Designing a minibinder against a Bacteroidota four helix bundle protein

The target is a four helix bundle protein from Bacteroidota.

Target sequence: MRICNLQYLPLHDGTRTTGRLKKYAYRIVKLTDALPNSMVSKIIKGQIIRAGFSAAANYRSACKGYTKKAFASKLAIAFEEIDESVFWLEVIVDIKLVSFTRVELLIREGEELTKILAQSLITANKAAPLRKG

Starting binder sequence: EDEDEEEKEEALENFLVAAIQSGAVSRRQIVKVLIEFQNSGGDDIEDLLEYFADFAFDPSDSEDVRRLRRRLRELLRR

All structures and outcomes here are computed rather than measured, so experiments might tell a different story.

1. What happens if the starting binder takes Glu9Leu/Gln38Phe? Glu9, in helix 1, lies against target Ile43 and forms a salt bridge with Lys42, while Gln38, in helix 2, hydrogen-bonds to the backbone of target Ile95. The pair is predicted to be severely damaging and is dropped. No reliable bound arrangement emerges. Neither new side chain can make the old polar interaction, which may explain the loss, though their effects cannot be separated.

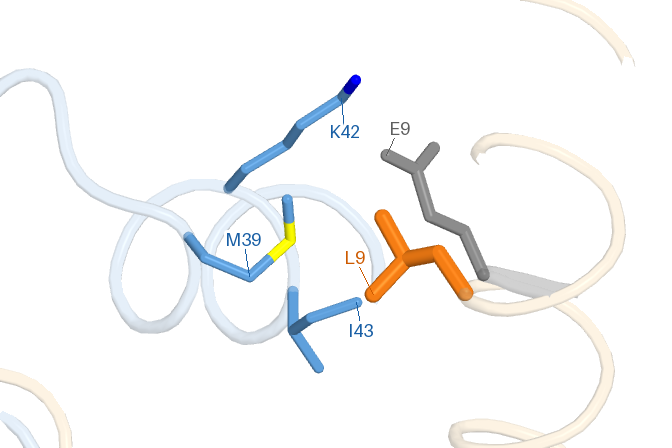
Glu9Leu overlaid on the earlier pose, with the old side chain gray, the new one orange, and target Met39, Lys42 and Ile43 blue. Throughout, dashed lines are the polar contacts of just the one model drawn; some don't hold up in repeat predictions, and the text doesn't count them.

2. How does Phe37Ile fare, replacing a helix 2 ring that rests on target Val40? It is predicted to be strongly advantageous and gives the best design so far. Ile37 touches target Met39 as well as Val40, and the binder shifts: its Glu9, Leu12 and Glu13 meet Met39, while Glu9 leaves target Lys42 and Ile43. The smaller side chain may let the binder settle more closely around Met39.

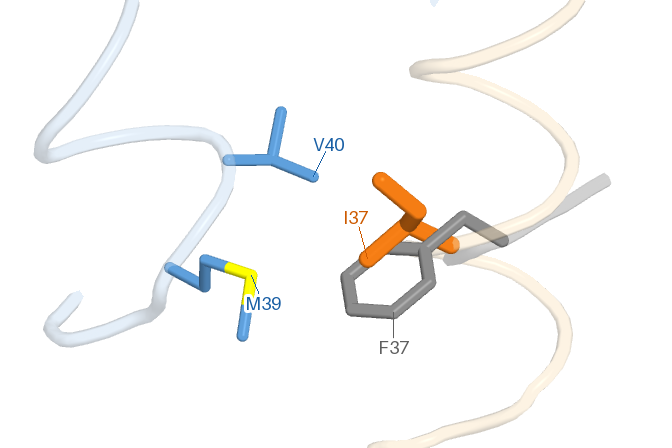
Phe37Ile with target Met39 and Val40.

3. Binder Leu16, in helix 1, sits against target Ile43, so what does Leu16Met do? The substitution is predicted to be damaging, and leucine stays. Methionine also touches Ile43, so the contacts do not explain the difference. Perhaps a flexible, unbranched chain fits this spot less snugly.

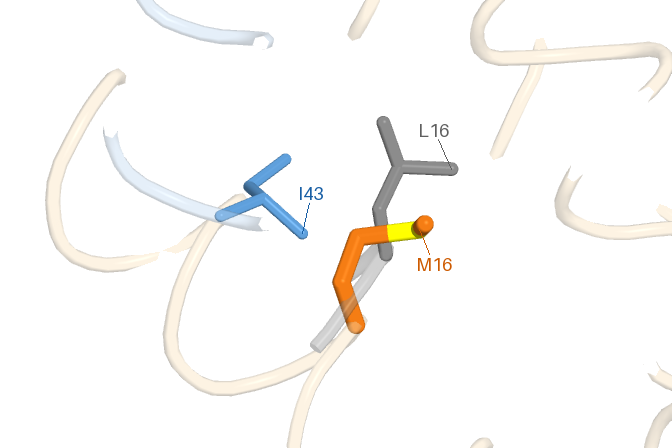
Leu16Met beside target Ile43.

4. What about Asp4Ser/Leu16Ile in helix 1, where Asp4 has no lasting contact with the target and Leu16 meets its Ile43? This variant is predicted to be advantageous, and both substitutions are carried forward. Ser4 finds no steady partner, and Ile16 still meets Ile43. The stiffer isoleucine may fit better, or removing a charge from the binder's acidic N-terminus may help; neither can be credited alone.

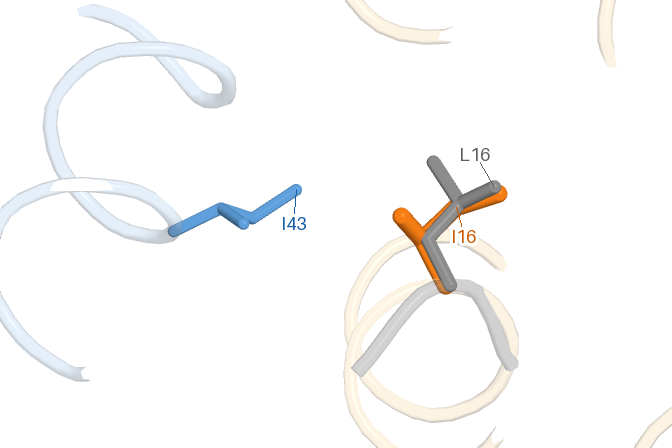
Leu16Ile beside target Ile43.

5. What should we expect from Glu13Leu/Val31Ala? Glu13, in helix 1, touches target Met39 and forms a salt bridge with Lys42, and Val31, in helix 2, leans on target Phe87. Predicted to be advantageous, the variant becomes the best design so far. Leu13 lies on target Met39 and Ile43, and Ala31 on Phe87 and Trp88. Binder Glu9 regains its bridge to Lys42, and binder Arg27 and Gln38 gain packing against target Glu84 and Ile95, respectively, although binder Val17, Ile20 and Ile37 lose contacts. Better nonpolar cover from leucine and a closer approach through alanine are both plausible contributions.

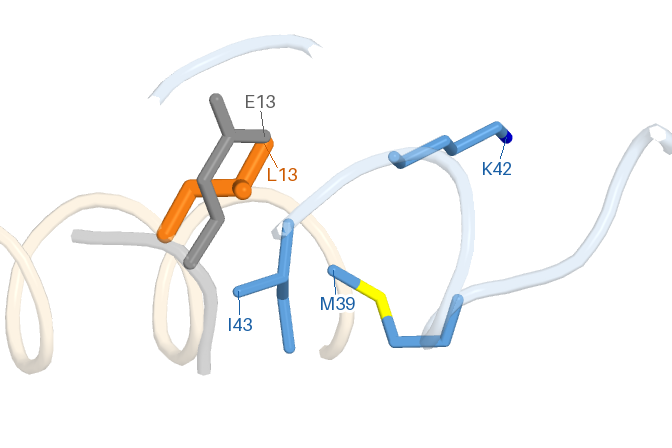
Glu13Leu with target Met39, Lys42 and Ile43, the old binder overlaid on the new pose.

6. Arg27, in binder helix 2, forms salt bridges with target Asp83 and Glu84 and rests on Phe87, so how does Arg27Tyr turn out? It is predicted to be tolerated, changing little, and arginine is retained. Tyrosine lies against target Glu84, Phe87 and Trp88. Elsewhere, binder Ile35 reaches target Val91, while binder Asp44 loses its hydrogen bonds to the target backbone. New packing may roughly repay the lost polar interactions.

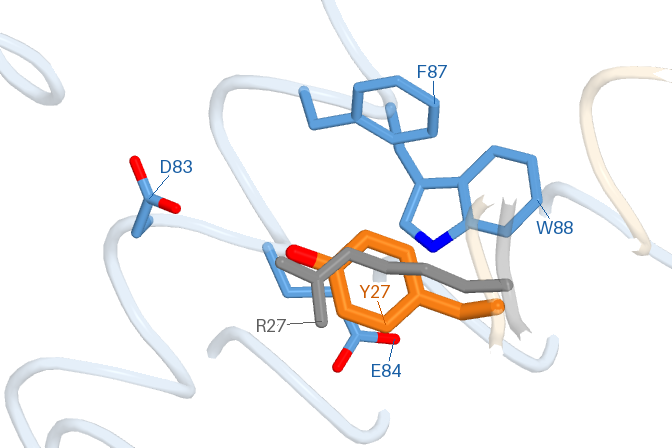
Arg27Tyr with target Asp83, Glu84, Phe87 and Trp88.

7. What comes of Leu48Met, at a helix 3 position touching target Met39 and Ile43? This substitution is predicted to be highly damaging and is discarded. Met48 keeps Met39 but loses Ile43, binder Leu34 parts from target Trp88, and binder Asp44 loses its hold on Met39. Leucine's branched shape may support the seating of the wider interface.

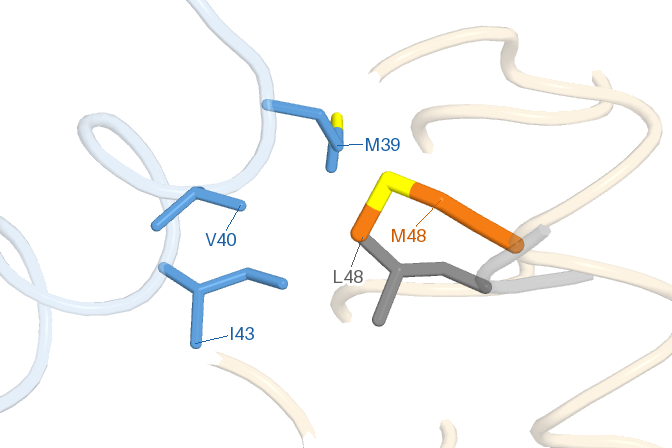
Leu48Met with target Met39, Val40 and Ile43.

8. How does the design respond to Ile30Gln/Asp44Gln? Ile30, in helix 2, contacts target Trp88, while Asp44, in helix 3, touches target Met39 and hydrogen-bonds to the backbone of Met39 and Val40. Together they are predicted to be severely damaging, and neither is kept. The binder can no longer be placed with confidence. Glutamine may be too polar at 30, too long to reproduce the backbone bonds at 44, or both.

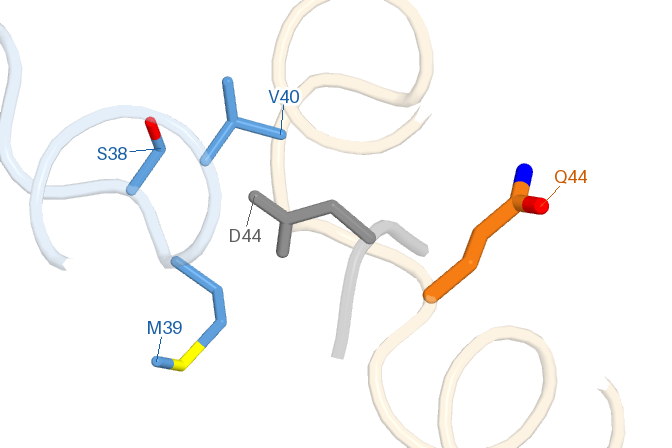
Asp44Gln overlaid on the earlier pose, with target Ser38, Met39 and Val40.

9. And what of Ile30Leu, which moves the branch point of the side chain resting on target Trp88? It is predicted to be advantageous and joins the best design so far. Leu30 keeps Trp88 and also reaches target Ile43 and Gln47, while binder Ile35 picks up target Val91. Leucine's shape seems better suited to spanning the two target helices.

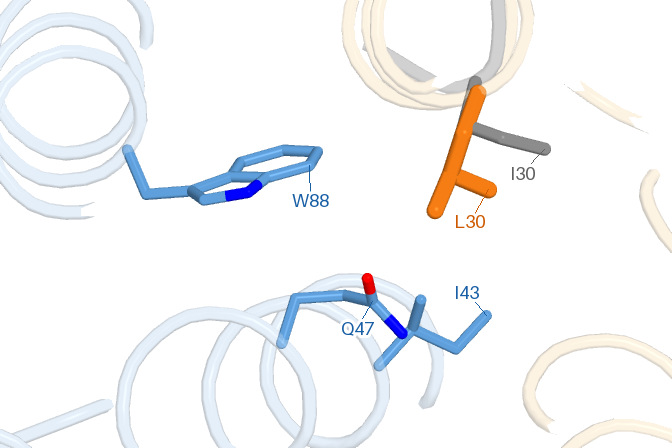
Ile30Leu with target Ile43, Gln47 and Trp88.

10. With binder Leu30 among target Ile43, Gln47 and Trp88, what does Leu30Arg bring? Arginine is predicted to be very damaging, so leucine remains. The variant has no convincing bound pose, probably because a long, charged side chain is costly to bury in this largely nonpolar site.

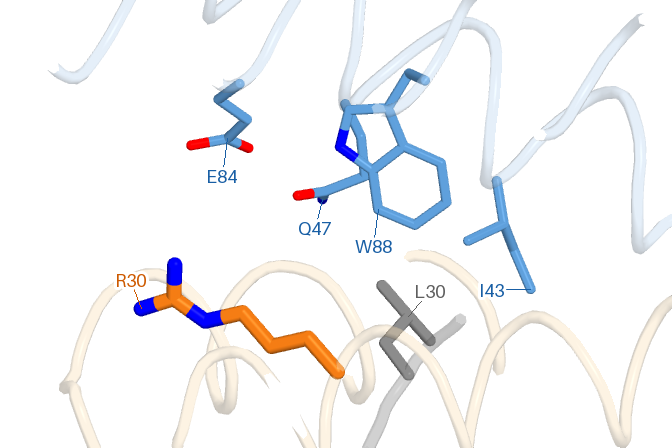
Leu30Arg overlaid on the earlier pose, with target Ile43, Gln47, Glu84 and Trp88.

11. What follows from Glu46Arg, a charge reversal at a helix 3 position with no stable target contact? The reversal is predicted to be tolerated, with no clear gain, and is not adopted. Arg46 likewise has no regular partner on the target, suggesting that either charge can remain in water.

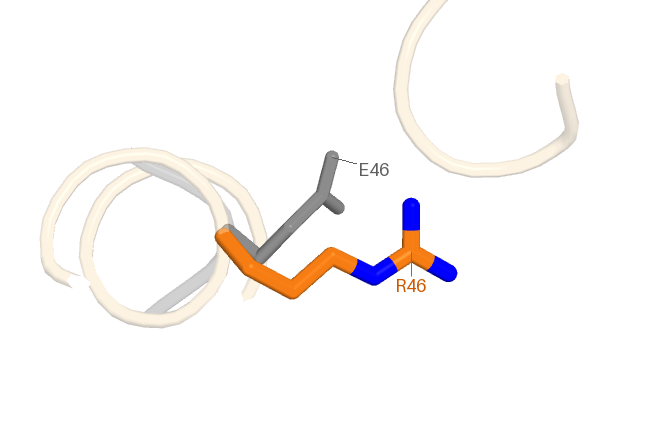
Glu46Arg, with no target residue near enough to draw.

12. Where does Leu12Glu/Ile37Val lead, given that Leu12 in helix 1 rests on target Met39 and Ile37 now only grazes target Val40? The combination is predicted to be severely damaging and is set aside. No dependable pose is available to inspect. A charge beside the nonpolar Met39 is a likely cost, but shortening residue 37 may also matter.

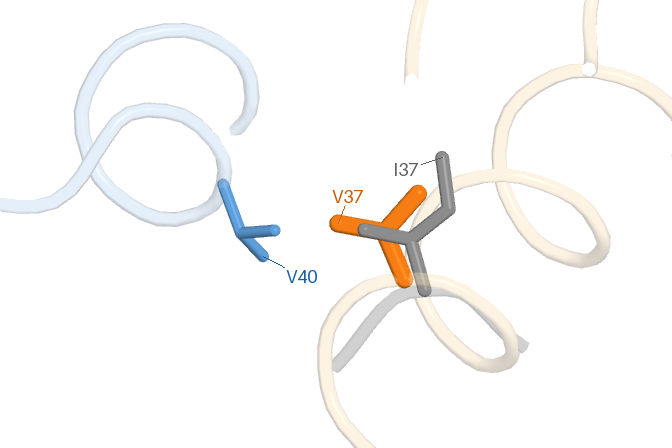
Ile37Val beside target Val40.

13. What is the effect of Arg28Tyr, at a helix 2 position that makes no consistent contact with the target? Tyrosine is predicted to be tolerated, leaving things about level, so Arg28 stays. The ring finds no lasting contact either, and presumably adds little without a surface to lie against.

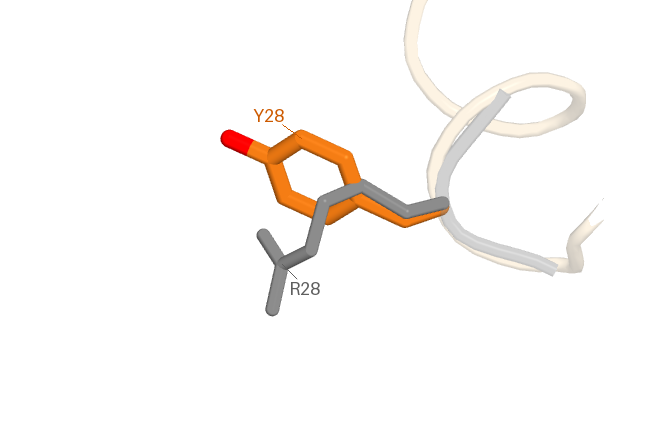
Arg28Tyr, with no target residue close enough to show.

14. Binder Val17, in helix 1, now has no steady target partner, so what does Val17Asn do? It is predicted to be damaging, and valine is kept. Asn17 does hydrogen-bond to target Gln47, and binder Ile37 regains target Val40. However, binder Asp43 replaces Asp44 at target Met39, and binder Ile35 loses target Val91. The new bond may not repay this rearrangement or asparagine's poor fit to a helix.

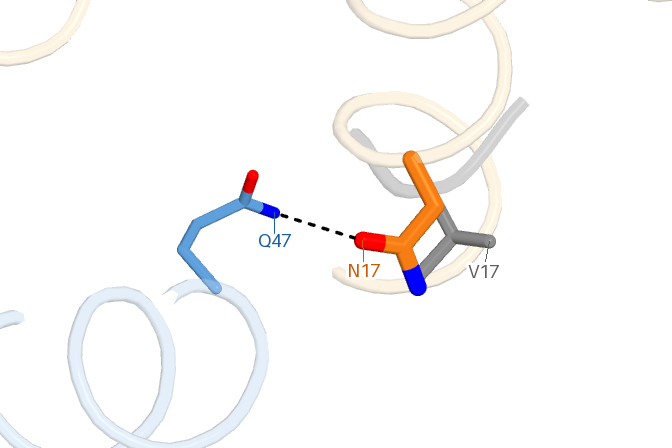
Val17Asn beside target Gln47.

15. How does Ile20Gly/Ile35Leu play out, when Ile20 in helix 1 just brushes target Gln47 and Ile35 in helix 2 covers target Val91 and Ile95? This variant is predicted to be highly damaging and goes no further. Gly20 skims target Phe87, and Leu35 retains only Ile95. Binder Ile37 gains target Val40, but binder Leu34, Gln38 and Asp44 lose packing on target Trp88, Ile95 and Val40, respectively. Glycine may loosen helix 1, leucine may fit its patch poorly, or both.

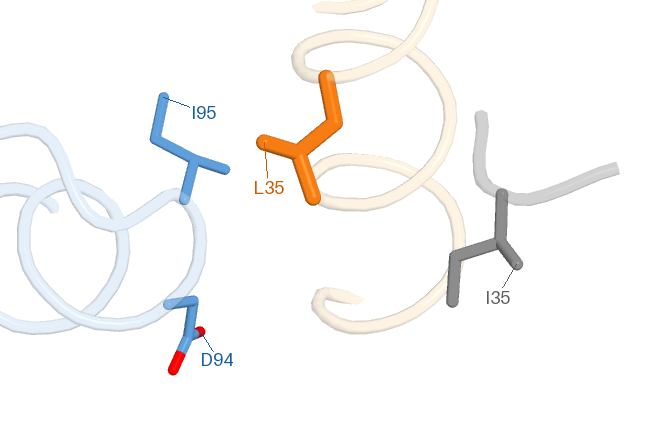
Ile35Leu with target Asp94 and Ile95, the old binder overlaid on the new pose.

16. What happens in helix 2 with Ala31Leu/Gln38Met, where Ala31 meets target Phe87 and Trp88, and Gln38 meets target Ile95 and Leu97? The pair is predicted to be strongly damaging and is not carried forward. Leu31 touches target Val91 instead of the rings, and Met38 touches target Val40 and Ile95. Binder Leu34 loses Trp88, Ile35 loses Val91, and Asp44 loses its bond to the target's Met39 backbone. Extra bulk at 31 could displace the helix, though methionine may share the blame.

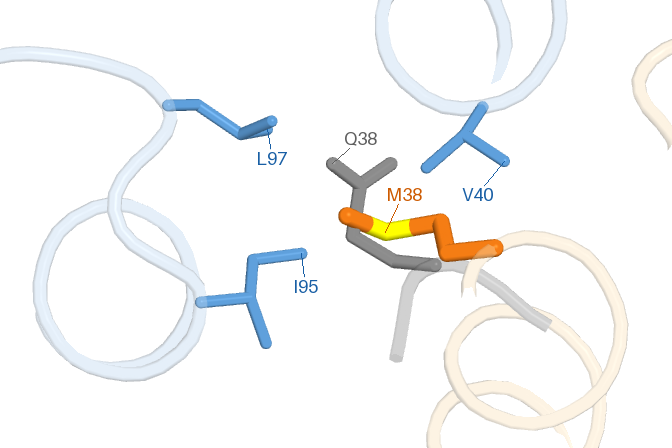
Gln38Met with target Val40, Ile95 and Leu97.

17. What about Ile16Arg/Leu30Met, at binder positions that both touch target Ile43, with Leu30 also meeting Gln47 and Trp88? Predicted to be severely damaging, this variant leaves the best design so far unchanged. Its placement on the target is uncertain. Arginine may bring a charge onto nonpolar Ile43, and methionine may lose leucine's fit, but neither substitution is tested alone.

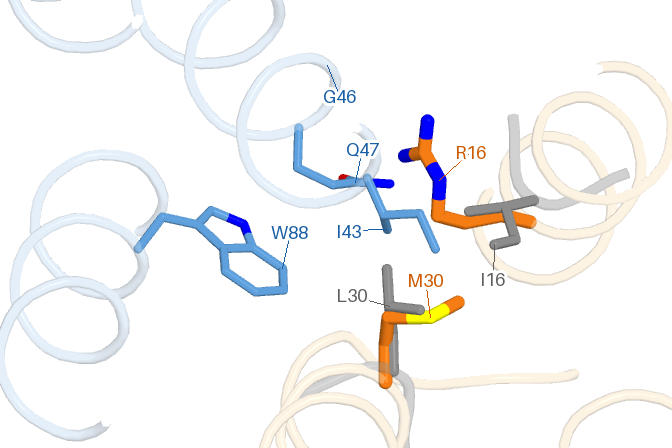
Ile16Arg/Leu30Met with target Ile43, Gly46, Gln47 and Trp88.

The best design overall is variant 9, carrying Asp4Ser/Glu13Leu/Leu16Ile/Ile30Leu/Val31Ala/Phe37Ile. It is predicted to be far better than the start, and its interface is modelled with confidence.

Final binder sequence: EDESEEEKEEALLNFIVAAIQSGAVSRRQLAKVLIEIQNSGGDDIEDLLEYFADFAFDPSDSEDVRRLRRRLRELLRR

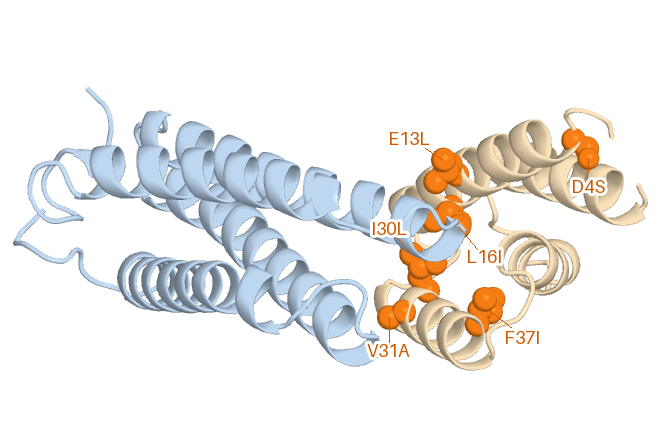
The whole final complex, with the target pale blue, the binder pale orange and side chains that differ from the start as orange spheres.

What, then, does this target want from a binder? The predictions favor branched, nonpolar side chains around target Met39 and Ile43, supplied by binder Leu12, Leu13, Ile16, Ile45 and Leu48, and isoleucine over phenylalanine at binder position 37. Binder Leu30 and Leu34 link target Ile43 to Trp88. Along the same binder helix, small Ala31 sits against target Phe87 and Trp88, Ile35 covers Val91 and Ile95, and Gln38 lies on Ile95 and Leu97.

Around this core, the favored design pairs binder Glu9 with target Lys42, binder Asp44 with the backbone of target Met39 and Val40, and binder Arg27 with target Asp83, although tyrosine serves about equally at 27. Binder positions 28 and 46 accept the substitutions tried without clear gain. The predictions argue against methionine at 16 or 48, arginine at 30 and asparagine at 17. Less certainly, because the evidence comes from paired substitutions, they also discourage charged or polar residues at 12, 16 and 30, glycine at 20, bulk at 31, and replacing the polar side chains at 9, 38 and 44.